Changes to an antibody Fv against a Eubacteriales protein

The target is the large polyvalent protein associated domain-containing protein from Eubacteriales.

Target sequence: MKLEYITPVVGTVYRNRNGNLYLCTSVEKRPMPCETTATFQRIPDGWTLTAHGIMQYESDEEIVWGYSVNGHWPPLA

Starting Fv, numbered sequentially along each chain: VH: QVQLVQSGAEVKKPGASVKVSCKAFGYTFTDYQMHWVRQAPGQGLEWVGWIVPQTGLIRYAQKFQGRVTMTRDTSISTAYMELSRLRSDDTAVYYCARIELINPYTGLDYWGQGTMVTVSS VL: DIQMTQSPSSVSASVGDRVTIACQASQSVRRRLNWYQQRPGKAPQLLIYKASRLQSGVPSRFSGSGSGTDFTLTINSLQPEDFATYYCQQSQSDRYTFGGGTKLEIK

All structures and outcomes here are computed predictions, untested by experiment.

Step 1. Problem: True or false: compared with the starting design, light Asp94Tyr alters predicted binding very little. Solution: False; predicted binding deteriorates. Light Asp94, in CDR-L3, rests against Val10 in a target loop. With tyrosine there, the Fv cannot be placed reliably, perhaps because the ring needs more room than the site offers. The starting design remains the parent sequence, the best so far, on which changes are made.

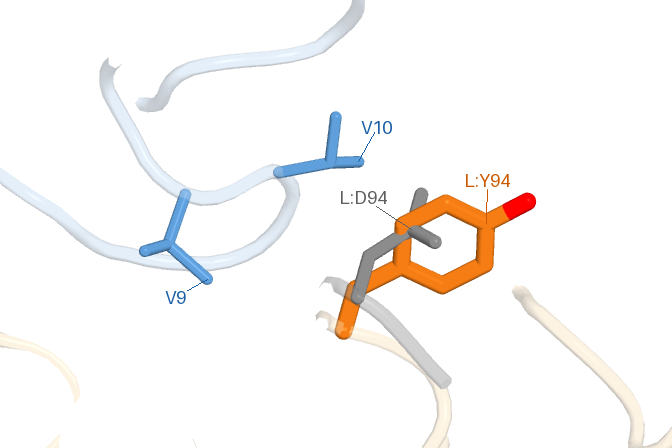
Light Asp94Tyr, with the old side chain in gray, the new one in orange, and target Val9 and Val10 in blue. These views use one predicted model apiece and draw its polar contacts as dashes; the description keeps to bonds found in a majority of the models.

Step 2. Problem: Is predicted binding preserved with heavy Leu57His/Leu101Tyr and light Arg32Thr/Ser91Ala? Solution: No, it is predicted to fall sharply. In the parent sequence, heavy Leu57 lies against target Thr25, and heavy Leu101 meets target Val13 through packing and a backbone hydrogen bond. Light Arg32 only grazes the target, and light Ser91 has no lasting contact. The variant has no dependable modelled arrangement, so it is dropped with no single change to blame.

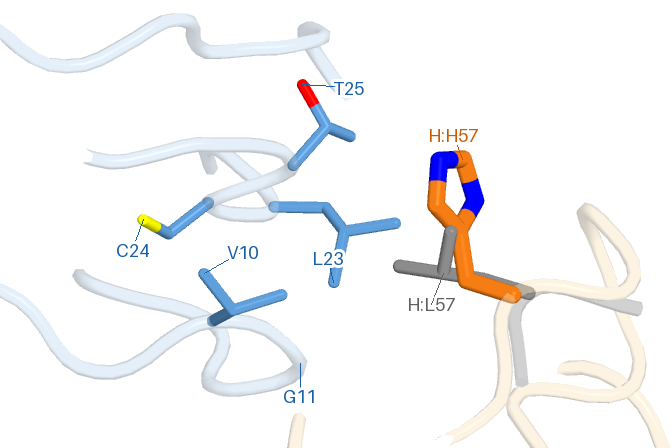
Heavy Leu57His with target Val10, Gly11, Leu23, Cys24 and Thr25.

Step 3. Problem: Does heavy Gln54Leu/Thr55Val/Ile58Thr/Leu101Ile outperform the parent sequence in predicted binding? Solution: Yes, it is predicted to outperform it. In CDR-H2, Leu54 packs against target Ile43, which glutamine only brushed, Val55 keeps the contact with target Leu23, and position 58 still makes no steady contact. In CDR-H3, Ile101 retains the packing and backbone bond with target Val13. A more hydrophobic CDR-H2 plausibly suits its nonpolar partners, though this step cannot divide the credit. All four changes carry forward.

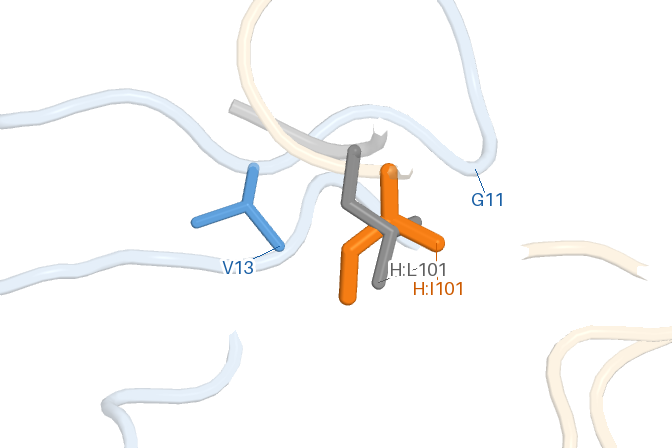
Heavy Leu101Ile with target Gly11 and Val13.

Step 4. Problem: True or false: heavy Val55Leu/Arg59Lys with light Arg32Lys/Asp94Phe makes little difference to modelled binding. Solution: False; modelled binding deteriorates greatly. In the parent sequence, heavy Val55 touches target Leu23, heavy Arg59 and light Asp94 both lean on target Val10, and light Arg32 skims target Val9. Larger side chains at heavy 55 and light 94 may crowd the interface, but the variant's placement is too uncertain to tell. None of these changes is kept.

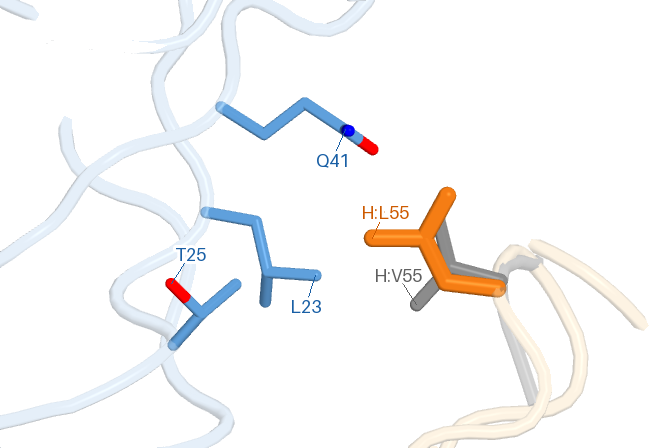
Heavy Val55Leu with target Leu23, Thr25 and Gln41.

Step 5. Problem: Is predicted binding preserved in the heavy Ile102Asn variant? Solution: No, it is reduced in the prediction. Ile102 in CDR-H3 sits against target Val13, whereas asparagine loses that contact and only brushes target Leu21 and Ile43. A polar amide seems a poor match for these hydrocarbon side chains, which offer it no hydrogen bonds. Isoleucine stays.

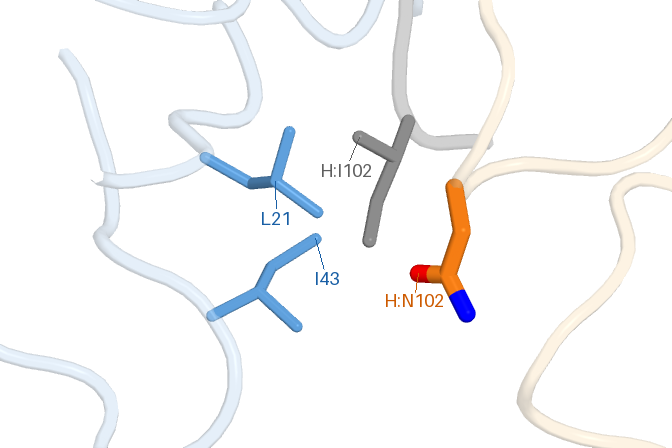
Heavy Ile102Asn with target Leu21 and Ile43, the old binder superimposed on the new pose.

Step 6. Problem: Is light Asp94Pro expected to outperform the parent sequence at binding? Solution: No, it is expected to underperform. Proline keeps the contact with target Val10 and adds target Val9, while light Arg30 gains a hydrogen bond to target Gln56. These gains do not explain the decline, although proline's rigid backbone might suit CDR-L3 poorly. The change is discarded.

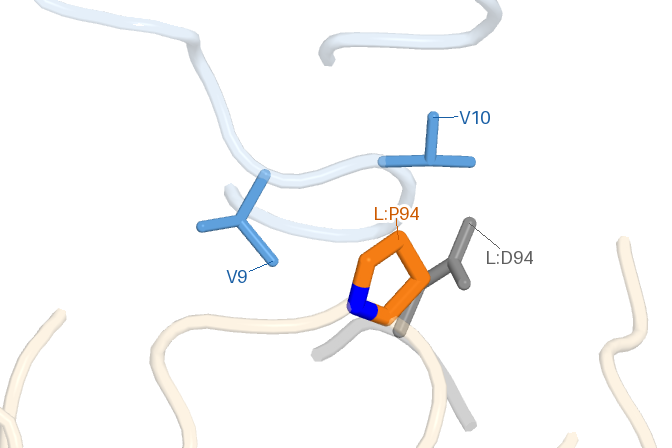
Light Asp94Pro with target Val9 and Val10.

Step 7. Problem: True or false: compared with the parent sequence, heavy Pro104Thr alters computed binding very little. Solution: False; computed binding improves. Proline at this CDR-H3 position lies against Thr12 in a target strand. Threonine preserves that packing and adds a hydrogen bond to the same residue. The gain probably comes from offering a polar partner to the target threonine, since proline cannot donate hydrogen bonds. Heavy Thr104 joins the parent sequence.

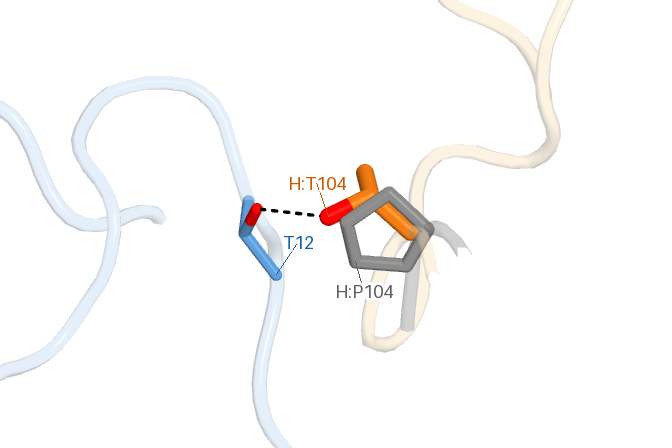
Heavy Pro104Thr with target Thr12.

Step 8. Problem: Is modelled binding preserved with heavy Leu54Val/Val55Trp/Asn103Tyr and light Asp94Tyr? Solution: No, modelled binding is greatly reduced. In the parent sequence, heavy Leu54, heavy Val55 and light Asp94 meet target Ile43, Leu23 and Val10 respectively, and heavy Asn103 pairs its backbone with that of target Val13. No trustworthy complex emerges for the variant. Light Asp94Tyr is unfavorable alone in step 1, and tryptophan is much bulkier than valine, but their shares here are unknown. The set is rejected.

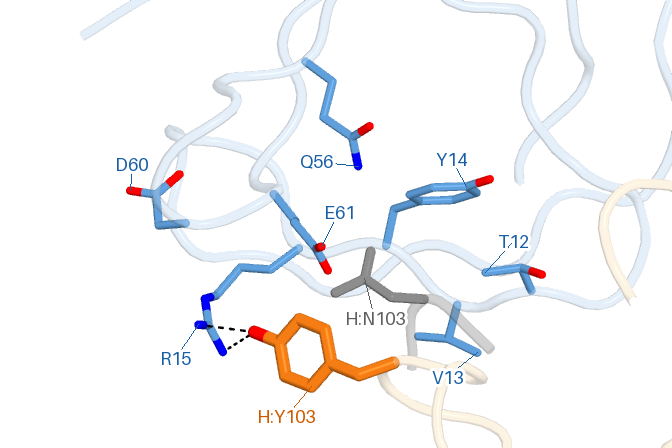
Heavy Asn103Tyr with target residues including Val13, Tyr14, Arg15 and Glu61.

Step 9. Problem: Does light Asp94Gly outperform the parent sequence in predicted binding? Solution: No, it is predicted to underperform. Without a side chain, light 94 gives up its packing against target Val10 and only skims that residue and target Val9. Light Arg32 gains contact with target Val9, apparently without making up the loss. Glycine may also loosen the loop. Aspartate stays.

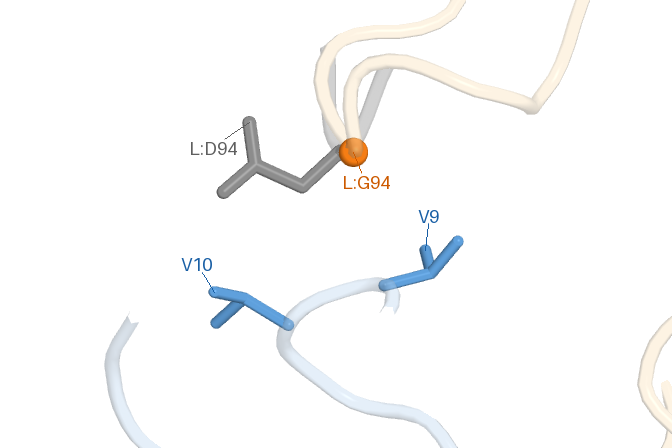
Light Asp94Gly with target Val9 and Val10.

Step 10. Problem: True or false: heavy Leu54Tyr has very little effect on predicted binding. Solution: True. Tyrosine lies against target Ile43 as leucine does, while heavy Leu57 loses its contact with target Thr25. This target loop residue seems to accept either an aliphatic or an aromatic partner. With no clear gain, the parent sequence keeps leucine.

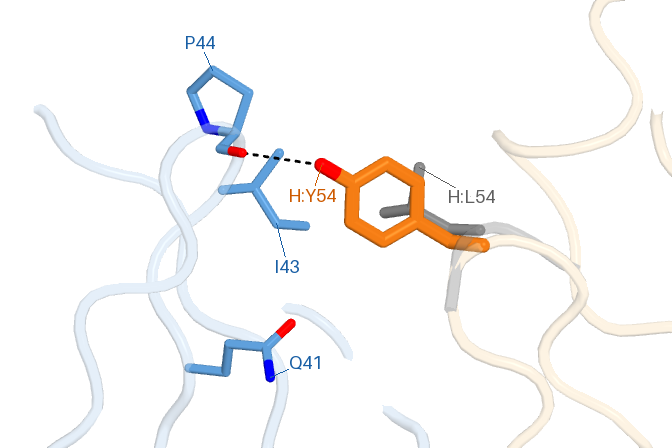
Heavy Leu54Tyr with target Gln41, Ile43 and Pro44.

Step 11. Problem: Is computed binding preserved with heavy Ile101Leu/Asn103Asp/Tyr105Asp and light Asp94Pro? Solution: No, computed binding drops a long way. Heavy 101 and 103 keep their backbone bonds to target Val13, and heavy Asp103 adds packing with target Tyr14 and a salt bridge to target Arg15. However, heavy 105 loses its faint touch on target Gln56, and light 94 shifts from target Val10 to Val9. Heavy Val52 also leaves target Gly11, and heavy Thr104 loses both its bond and its packing with target Thr12. These losses appear to outweigh the new contacts, and nothing carries forward.

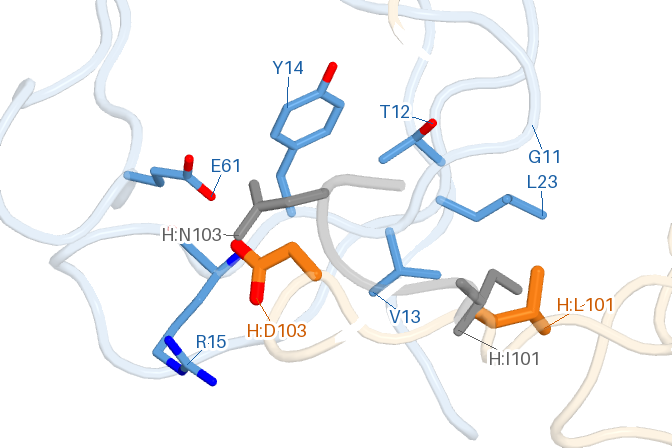
Heavy Ile101Leu/Asn103Asp with target Gly11 through Arg15, Leu23 and Glu61.

Step 12. Problem: Is light Gln55Lys predicted to outperform the parent sequence at binding? Solution: Yes, it comes out ahead in the prediction. Neither glutamine nor lysine at this CDR-L2 position makes a lasting contact with the target, so the contacts do not explain the gain. An indirect effect of the added positive charge is possible but unproven. Light Lys55 enters the parent sequence.

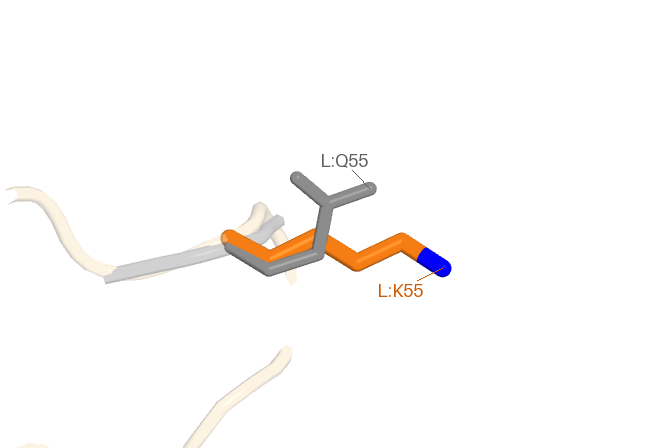
Light Gln55Lys, with no target residue near enough to draw.

Step 13. Problem: True or false: light Ser93Tyr leaves modelled binding almost unchanged. Solution: False; modelled binding deteriorates. Serine and tyrosine both merely graze target Val9, but in the variant the neighboring light Asp94 no longer rests on target Val10. The ring may shift CDR-L3 while adding no useful contact of its own. Serine stays.

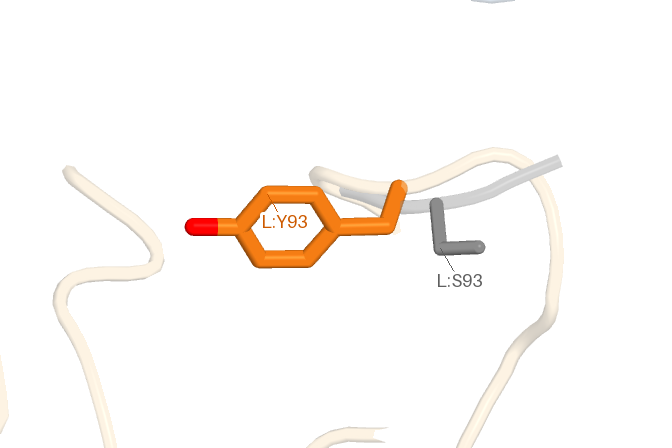
Light Ser93Tyr, with no target residue close enough to be shown.

Step 14. Problem: Is predicted binding preserved in the heavy Gln33Asp variant? Solution: No, it is predicted to be far weaker. Gln33 in CDR-H1 forms a hydrogen bond to the backbone of target Gly11, and with aspartate the Fv finds no convincing position. Aspartate is shorter, negatively charged and unable to donate a side-chain hydrogen bond, so it probably cannot reproduce this link. Glutamine is retained.

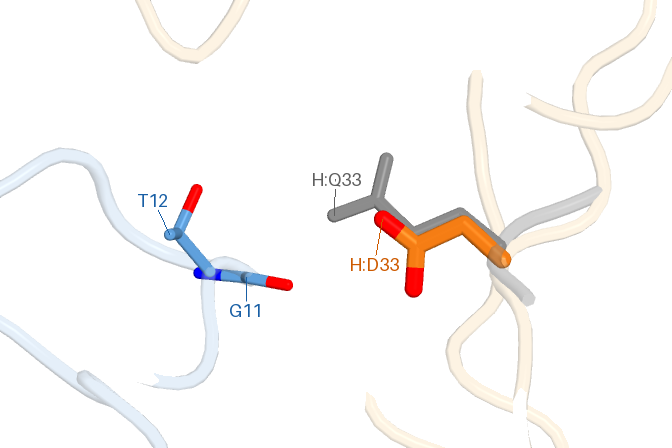
Heavy Gln33Asp with target Gly11 and Thr12, the variant superimposed on the earlier design's pose.

Step 15. Problem: Does heavy Ile101Leu outperform the parent sequence in computed binding? Solution: No, it is computed to underperform. Both residues pack against target Val13 and bond to its backbone, so the contacts do not distinguish them. Isoleucine's branching near the backbone may favor the extended shape needed to pair with a strand. This reversal isolates one change from step 3 and suggests that it contributes to that gain. Isoleucine stays.

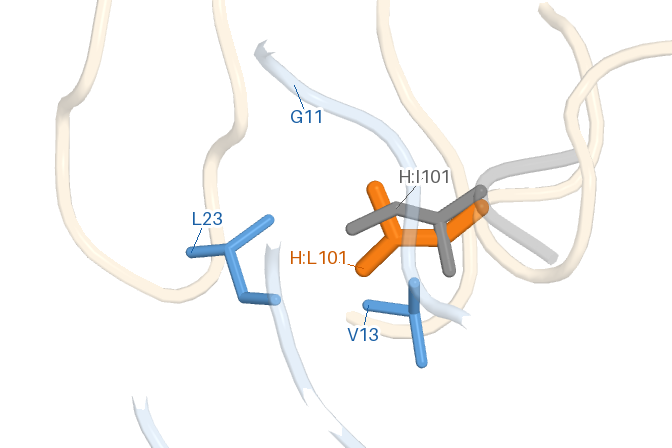
Heavy Ile101Leu with target Gly11, Val13 and Leu23.

Step 16. Problem: True or false: compared with the parent sequence, light Arg30Asn alters predicted binding very little. Solution: True. Arg30 in CDR-L1 forms a salt bridge with target Glu4, whereas asparagine has no stable target partner. The bridge seems to contribute little, as is common when water competes for charged groups. The parent sequence is unchanged.

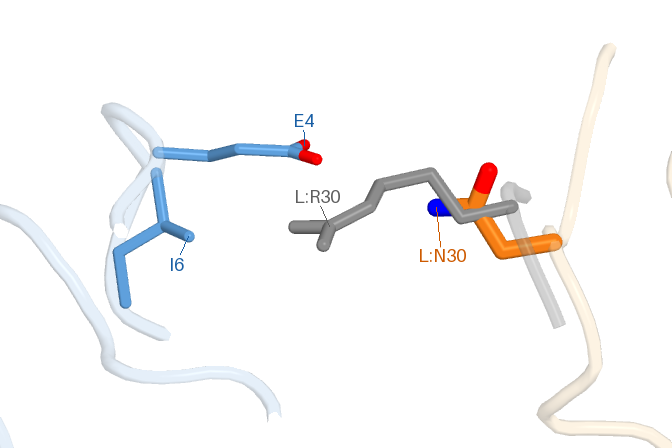
Light Arg30Asn with target Glu4 and Ile6.

Step 17. Problem: Is modelled binding preserved with heavy Arg59Ser/Ile101Asn and light Arg32Leu/Ser91Met? Solution: No, modelled binding is much reduced. Of these positions, only heavy Ile101 firmly engages the target in the parent sequence, at Val13. Heavy Arg59 brushes target Val10, light Ser91 brushes target Val9, and light Arg32 has no steady partner. Losing the hydrophobic side chain at heavy 101 is a plausible cause, but that change is not isolated and the variant's position is uncertain. All four are dropped.

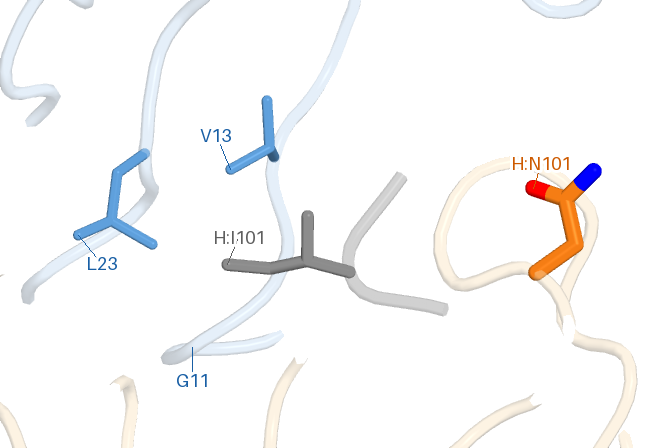
Heavy Ile101Asn with target Gly11, Val13 and Leu23, the variant overlaid on the earlier design's pose.

Step 18. Problem: Is heavy Asn103Tyr expected to outperform the parent sequence at binding? Solution: No, they are expected to perform alike. The backbone bond to target Val13 persists. Tyrosine trades a hydrogen bond with target Glu61 for packing against target Tyr14 and Glu61 and a bond to the backbone of target Arg15, while light Arg30 loses its bridge to target Glu4. Gains and losses seem to balance, suggesting that this change alone does not account for step 8. Asparagine stays.

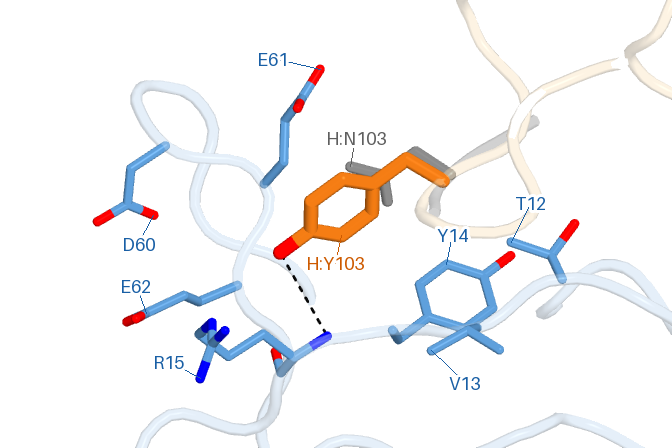
Heavy Asn103Tyr with target Thr12 through Arg15 and Asp60 through Glu62.

The best design is the one from step 12, carrying heavy Gln54Leu/Thr55Val/Ile58Thr/Leu101Ile/Pro104Thr and light Gln55Lys. It is predicted to bind far better than the starting design, with a confidently modelled interface.

Final sequence: VH: QVQLVQSGAEVKKPGASVKVSCKAFGYTFTDYQMHWVRQAPGQGLEWVGWIVPLVGLTRYAQKFQGRVTMTRDTSISTAYMELSRLRSDDTAVYYCARIEIINTYTGLDYWGQGTMVTVSS VL: DIQMTQSPSSVSASVGDRVTIACQASQSVRRRLNWYQQRPGKAPQLLIYKASRLKSGVPSRFSGSGSGTDFTLTINSLQPEDFATYYCQQSQSDRYTFGGGTKLEIK

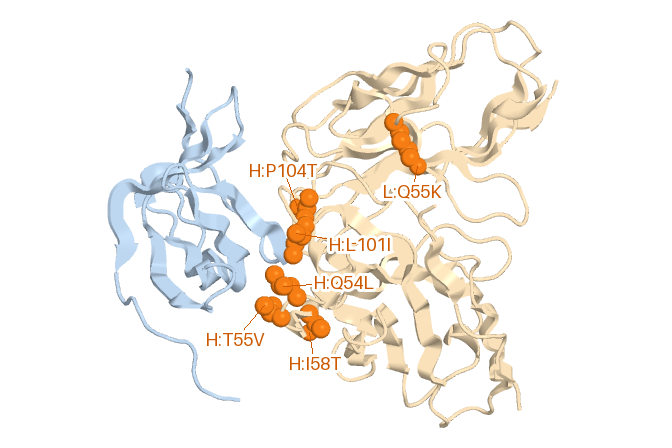
The whole final complex, with the target in pale blue, the binder in pale orange, and side chains that differ from the start as orange spheres.

The predictions favor a binder that engages the target strand from Gly11 to Val13. Heavy 101 and 103 pair with the backbone of target Val13, with isoleucine preferred over leucine at 101 and either asparagine or tyrosine accepted at 103. Heavy 102 does better with hydrophobic isoleucine than with asparagine. Hydrogen-bonding residues are favored at heavy 33, where glutamine reaches target Gly11, and at heavy 104, where threonine meets target Thr12.

Around that strand, the favored design offers nonpolar CDR-H2 surfaces: leucine or tyrosine at heavy 54 for target Ile43, valine at heavy 55 for target Leu23, and the unvaried heavy Trp50 and Val52 by target Gly11. In the light chain, the predictions prefer aspartate at 94 against target Val10, a small serine at 93 and, for unclear reasons, lysine at 55. Light Lys50 forms a salt bridge of untested value with target Glu61, while the one from light Arg30 appears dispensable.

The predictions argue against aspartate at heavy 33, asparagine at heavy 102, tyrosine at light 93, and tyrosine, proline or glycine at light 94. They favor keeping the fit along target Val10 to Val13 over adding contacts at its expense.